The target is YajD, a putative HNH nuclease from Clostridium. The binder, a nanobody, sits against one of its helices and the adjoining stretch of loops and short helix.

Target sequence: MGNRRMMECKSKNCYELTRNESGYCDLHLEEFETKEKERRKRFIERYNKENKYNKFYGSQKWKRLREYVLCRDNYLCQDCLKNNVIKEATEVHHIEKIRLAWDKRYDPDNCISLCSECHKKRDYEKR

Starting nanobody: EVQLVESGGGVVQPGGSLRLSCAASGFTFSESNLYWYRQAAGIERELIAAILDNGQTAYVDSVKGRFTISRDNSENTMYLQMNSLRAEDTGLYYCARFNRRISPDWLTPYTSISWGQGTLVTVSS

Backbone model:
């Protein structure tokens, strides 16, 4: 057990002093273990969710769909085109976010070609 | 076979006007989006104007307000009215049609453009 500084227990309304590395006194070690388990679970869930989307956006199937949508849209930003302005498209945007409509991730009708500015604008409006 | 033939180019003074024509054949003109590109010496072709099959038009900022794209579906012809011409407008002008794919199989994307031969516009003082 090394030399550890005495600290107040991190449990709410507990004034016991502890040298435990967790920062919880012996009476609240179960609380520490529960919170640590929840923290670990939340980290794993976030990691798996991000990995799913990274895998999708890196997939060969997405890259082919993206190029198809750009070709369909003549490499022009479709939002700029509606305003009578020609601007090159550099992004393919999901009209319904794939986080909300995973089954539409490969639907070309759920995709639109946009310039960087219009892509950011649509992302901002859907927050 | 898709054919696009530009005409109407020439030499004009700054501030002058020209009207370019693009006669088209080999595709359904009224259902096609059509484009004008230009190419100055030593520069890649740039898209400058578009007209969609529904009649909607679009322009790059450098020509907006000075150039007007139009189409006549009965004559299979697209036009570019160019007003207030400037020296930087000098170049070869091309009409273009993007080849469209209506296909559920997108594993092999298609990116072909049909071009005309170009018509030269020279704006010189």
């Amino acid at each position: 057990m090394g030399n550890r500084r005495m600290m107040e227990c991190k449990s709410k309304n507990c004034y016991e002093l502890t040298r435990n590395e967790s920062g919880y006194c012996d009476l609240h070690l179960e609380e520490f273990e529960t919170k640590e388990k929840e923290r670990r679970k939340r980290f794993i869930e976030r990691y798996n969710k991000e990995n799913k989307y990274n895998k999708f956006y890196g997939s060969q199937k997405w890259k082919r769909l993206r190029e198809y949508v750009l070709c369909r849209d003549n490499y022009l930003c479709q939002d700029c085109l509606k305003n009578n302005v020609i601007k090159e498209a550099t992004e393919v945007h999901h009209i319904e976010k794939i986080r909300l409509a995973w089954d539409k991730r490969y639907d070309p009708d759920n995709c639109i070609s946009l310039c960087s500015e219009c892509h950011k604008k649509r992302d901002y409006e859907k927050r | 076979e898709v054919q696009l033939v530009e005409s109407g180019g020439g030499v004009v003074q700054p501030g002058g006007s020209l009207r370019l024509s693009c006669a088209a054949s080999g595709f359904t003109f009224s259902e096609s989006n059509l484009y004008w590109y230009r190419q100055a010496a030593g520069i890649e072709r740039e898209l400058i104007a578009a007209i969609l099959d529904n009649g909607q038009t679009a322009y790059v900022d450098s020509v907006k307000g000075r150039f007007t794209i139009s189409r006549d579906n009965s004559e299979n012809t697209m036009y570019l009215q160019m007003n207030s011409l400037r020296a930087e407008d000098t170049g070869l002008y091309y009409c273009a049609r993007f080849n469209r794919r209506i296909s559920p199989d997108w594993l092999t994307p298609y990116t072909s453009i049909s071009w005309g031969q170009g018509t030269l516009v020279t704006v010189s003082s």

Residues are numbered sequentially along each chain, not by an antibody scheme. At the start, the nanobody's CDR3 lies along target K61 to N74, while CDR2 and nearby framework residues cover target L76, L81 and N84 to I86.

The structures, and every verdict on whether a mutation helps, hurts or leaves binding alone, come from computation rather than measurement. Each candidate is made from the best design so far, the parent, and compared with it.

## Candidate 1: a tryptophan in CDR3

W106→N is computed to be neutral. The tryptophan rests against target K61, R64, L65 and Y68, whereas asparagine finds no lasting partner. Binder L47 also leaves target L76, and binder T111 leaves target C71. Despite its broad footprint, the ring apparently contributes little here. The parent stays.

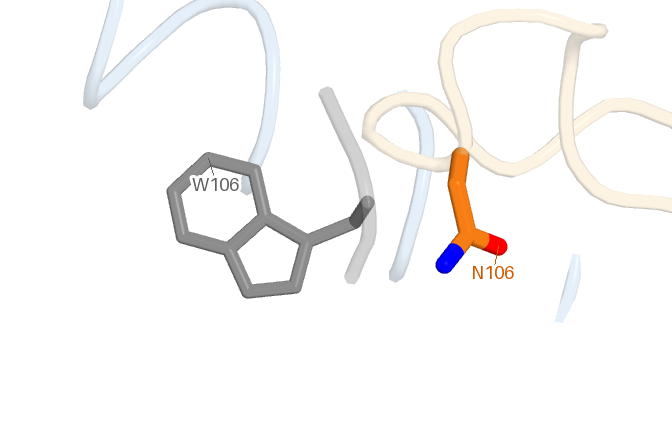
W106→N, with the old binder laid onto the new pose, the old side chain gray and the new one orange; target residues, blue in other close-ups, are too distant to appear. Throughout, dashed lines are the polar contacts of just the one model drawn; the description keeps to bonds found in a majority of the models.

## Candidate 2: two alanines in CDR2

Together, A50→M and A58→Q are computed to be unfavorable, and both are dropped. In the parent, A50 grazes target I86 and A58 nestles against target N84, V85 and I86. The candidate cannot be placed reliably on the target. Longer side chains may crowd this loop, though neither mutation can be blamed alone.

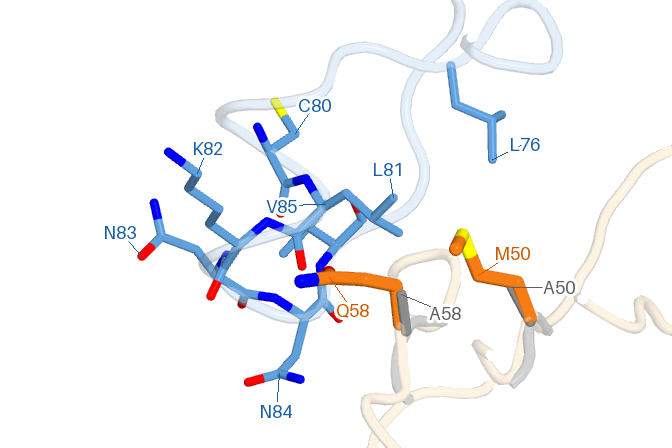
A58→Q and A50→M laid onto the parent's pose, beside target L76 and C80 through V85.

## Candidate 3: positions 52, 59 and 101

The combination of L52→V, Y59→L and R101→L is computed to be unfavorable. The parent's L52 meets target L81, its Y59 forms backbone-to-backbone hydrogen bonds with target N84 and I86, and its R101 brushes target Y68. With no trustworthy pose for the candidate, the contacts cannot show what goes amiss. The parent is kept.

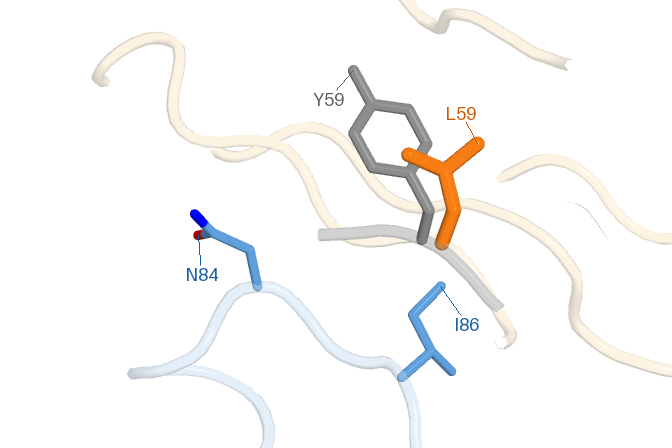
Y59→L with target N84 and I86.

## Candidate 4: neighbors in CDR3

Y110→T with T111→V makes no real computed difference, so neither is retained. Position 110 has no stable target contact with either side chain. At 111, valine leans on target C71 just as the similarly shaped threonine does, suggesting that the hydroxyl is dispensable.

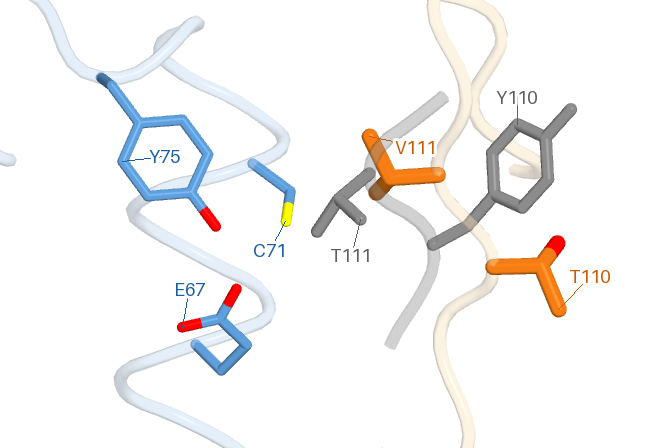
T111→V and Y110→T near target E67, C71 and Y75.

## Candidate 5: two glycines and a leucine

L52→G, A58→L and S103→G are computed to be unfavorable as a set and are discarded. No dependable pose emerges. Glycine removes the side chain that meets target L81, while leucine adds bulk where A58 fits against target N84 to I86. Binder S103 has no regular contact to lose, so the CDR2 mutations are the likelier, though unproven, causes.

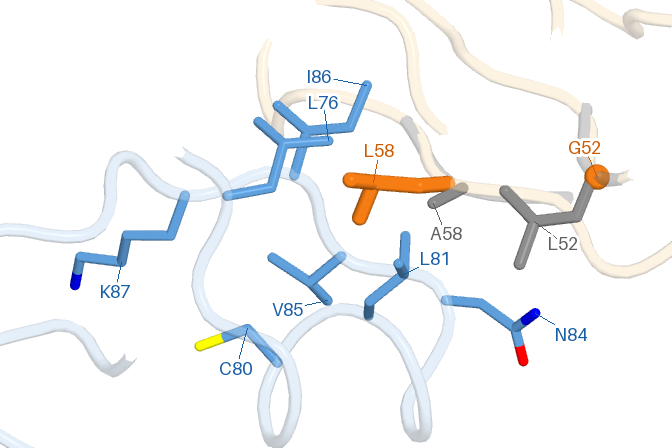
A58→L and L52→G laid onto the parent's pose, among target residues including L76, L81, N84 and I86.

## Candidate 6: polar residues in CDR3

Pairing F98→R with S103→N is computed to be favorable, and this candidate becomes the parent. F98 rests on target N74, whereas arginine only skims N74 and Y75. Position 103 has no steady contact before or after.

Elsewhere, binder Q56 settles against target L81, and binder K64 meets target N84 and hydrogen-bonds to the backbone of target N83. These gains may outweigh two losses: binder Y35's hydrogen bond to target N74 and binder L47's contact with target L76.

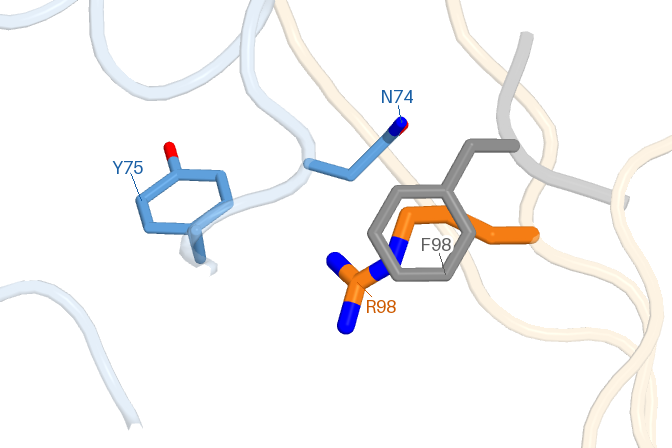
F98→R beside target N74 and Y75.

## Candidate 7: positions 98, 103 and 109

The computed effect of R98→Y, N103→S and P109→V is neutral, leaving the parent in place. Tyrosine gives up arginine's faint contact with target N74 and Y75, and position 103 remains unengaged. Valine reaches target Y68 and C71, where proline meets only Y68. A gain and a loss could be cancelling out.

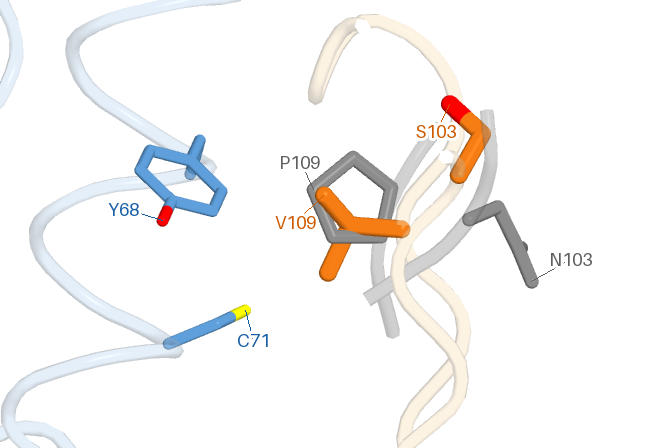
P109→V and N103→S, with target Y68 and C71.

## Candidate 8: position 109 alone

By itself, P109→V is computed to be favorable and is carried forward. Valine again adds target C71 to proline's contact with Y68, and binder R98 now sits firmly against target Y75. A branched, nonpolar side chain seems to suit this face of the helix. The result also implies that the other two mutations in candidate 7, singly or together, offset its benefit.

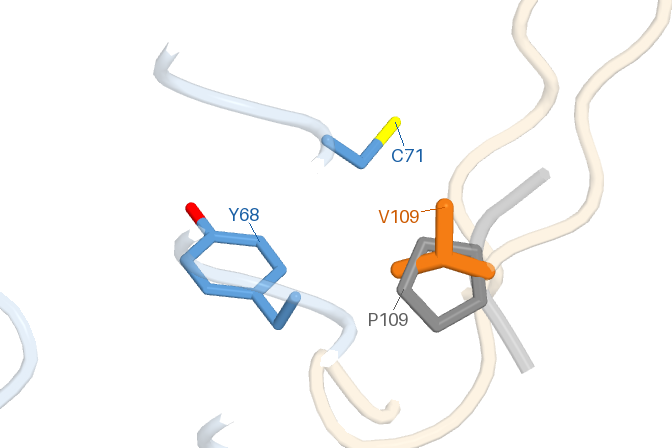
P109→V against target Y68 and C71.

## Candidate 9: position 98 alone

R98→F is computed to be unfavorable, so the parent keeps arginine. Phenylalanine loses the contact with target Y75 and only grazes N74. Binder Y35 regains its hydrogen bond to target N74, but binder Q56 stops packing against target L81. In this setting, reaching Y75 may matter more than restoring that hydrogen bond.

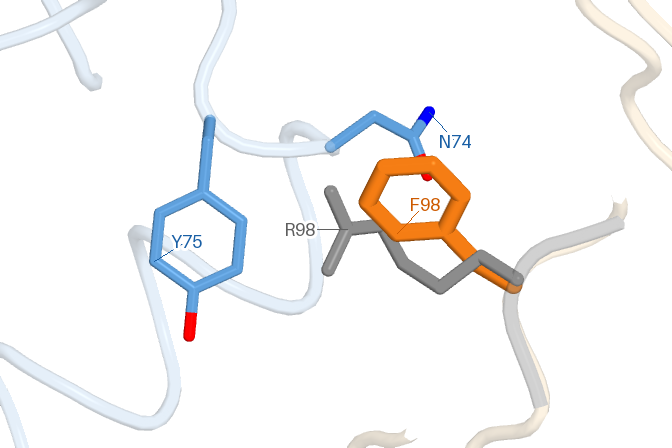
R98→F beside target N74 and Y75.

## Candidate 10: two aromatic positions

Y35→P plus W106→A is computed to be unfavorable and is set aside. Proline loses tyrosine's light touch on target N74. Alanine merely brushes target R64, where tryptophan covers L65 and Y68, and binder L52 comes away from target L81. Since candidate 1 tolerates losing the tryptophan, suspicion falls on proline distorting the strand at the end of CDR1, but that mutation is not tested alone.

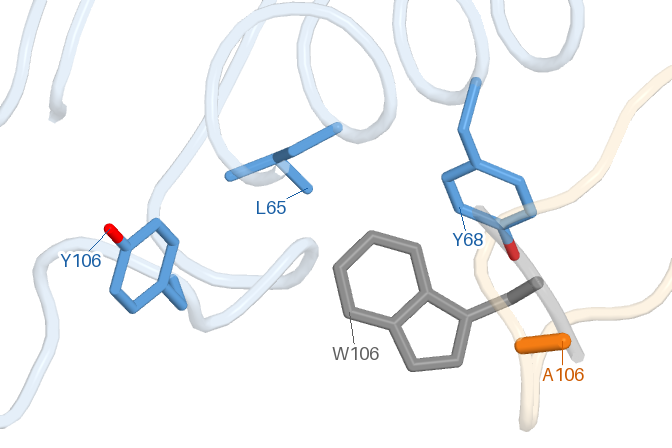
Binder W106→A with the target's L65, Y68 and Y106.

## Candidate 11: positions 33, 98 and 111

Taken together, N33→T, R98→F and T111→A are computed to be favorable, and all three pass into the new parent. Threonine trades N33's hydrogen bond to target N74 for a glancing contact. F98 now lies against both target N74 and Y75, where arginine meets Y75, and A111 preserves threonine's contact with Y75. Binder Q56 no longer packs against target L81.

The same R98→F is unfavorable alone, so context matters. Smaller residues at 33 and 111 may give the ring room to settle, although their separate roles are unresolved.

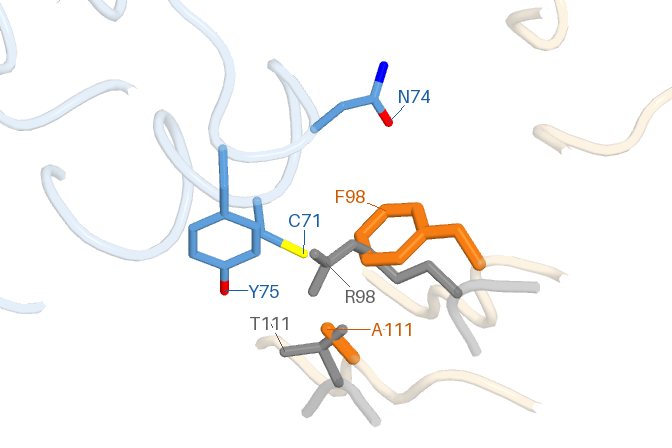
R98→F and T111→A with target C71, N74 and Y75.

## Candidate 12: positions 59, 102 and 108

Y59→Q, I102→Y and T108→E are computed to be strongly unfavorable, and the parent stands. I102 fits against target Y68, C71 and R72, but the larger tyrosine retains only Y68. Glutamate loses T108's slight contact with target R64. Q59 keeps the backbone hydrogen bonds to target N84 and I86, yet binder K64 stops packing on N84. A poorer fit at 102 is plausible, though the damage may be shared.

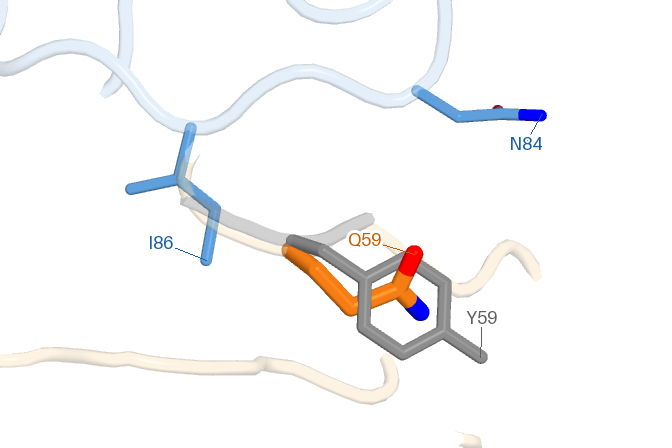
Y59→Q alongside target N84 and I86.

## Candidate 13: positions 57 and 103

The computed result of T57→Q with N103→F is unfavorable, and neither is kept. Both residues at 57 just reach target N84, while phenylalanine loses N103's marginal contact with target Y68. Binder K64 again loses its packing on target N84. That may contribute, as the mutated residues' own contacts explain little.

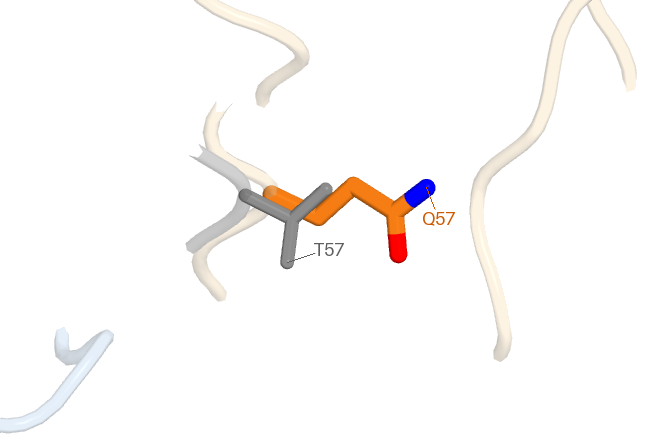
T57→Q, with no target residue near enough to be drawn.

## Candidate 14: leucine's isomer

L52→I is computed to be neutral, so leucine remains. Either side chain makes a hydrophobic contact with target L81. Nearby, binder A50 and Q56 gain packing on target I86 and L81 respectively, and binder T57's backbone hydrogen-bonds to target N84. In exchange, Q56 loses its hydrogen bond to N84 and binder A58 leaves I86. These shifts appear to balance.

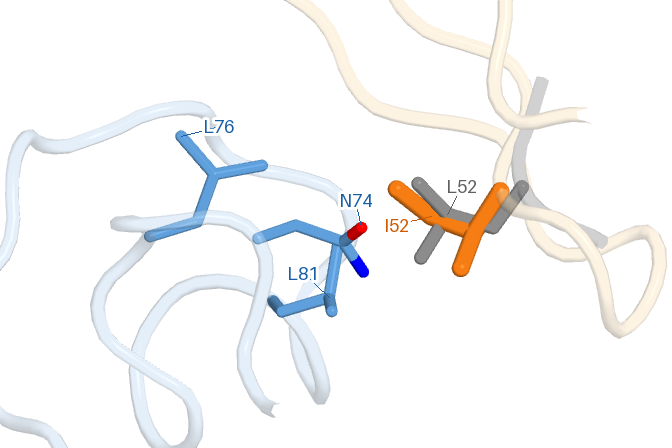
L52→I among target N74, L76 and L81.

## Candidate 15: position 59 alone

On its own, Y59→M is computed to be unfavorable and is not adopted. The backbone hydrogen bonds to target N84 and I86 survive, but binder K64 once more loses its packing on N84. Although position 59 meets the target through its backbone, the tyrosine ring may help hold neighboring residues in place.

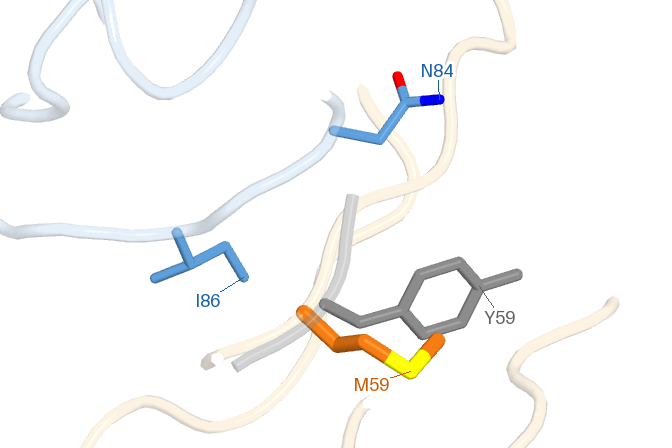
Y59→M alongside target N84 and I86.

## The best design and what YajD favors

Candidate 11 is the best overall. It differs from the start by N33→T, S103→N, P109→V and T111→A, with position 98 back at phenylalanine. It is computed to be far more favorable than the start, with moderate confidence in the predicted interface.

Final nanobody: EVQLVESGGGVVQPGGSLRLSCAASGFTFSESTLYWYRQAAGIERELIAAILDNGQTAYVDSVKGRFTISRDNSENTMYLQMNSLRAEDTGLYYCARFNRRINPDWLTVYASISWGQGTLVTVSS

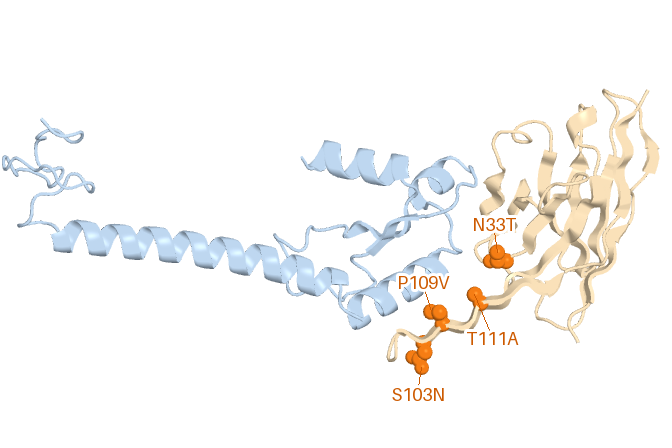
The final complex, with the target pale blue, the binder pale orange and side chains that differ from the start as orange spheres.

The predictions favor a binder that covers two patches. On the helix around target Y68 and C71, they favor branched, nonpolar side chains: V109, supported by a single mutation, and less certainly I102. Binder R100 adds hydrogen bonds to target N74 and the backbone of C71 and R72, though it is never varied. Position 98 does best when it reaches target Y75, as arginine or, alongside T33 and A111, as phenylalanine. A large ring at 106 appears optional, at least in the starting design.

At target L81 and the N84 to I86 loop, the predictions favor leucine or isoleucine at binder position 52, a small alanine at 58, and tyrosine at 59 with its backbone paired to the loop. Framework L47 and V60 cover target I86, and binder K64 rests on target N84. The clearest thing to avoid is replacing Y59, and losing K64's packing repeatedly accompanies poorer predictions. Bulk at 58, glycine at 52, proline at 35 and tyrosine at 102 are also suspect, although each appears only in combination with other mutations.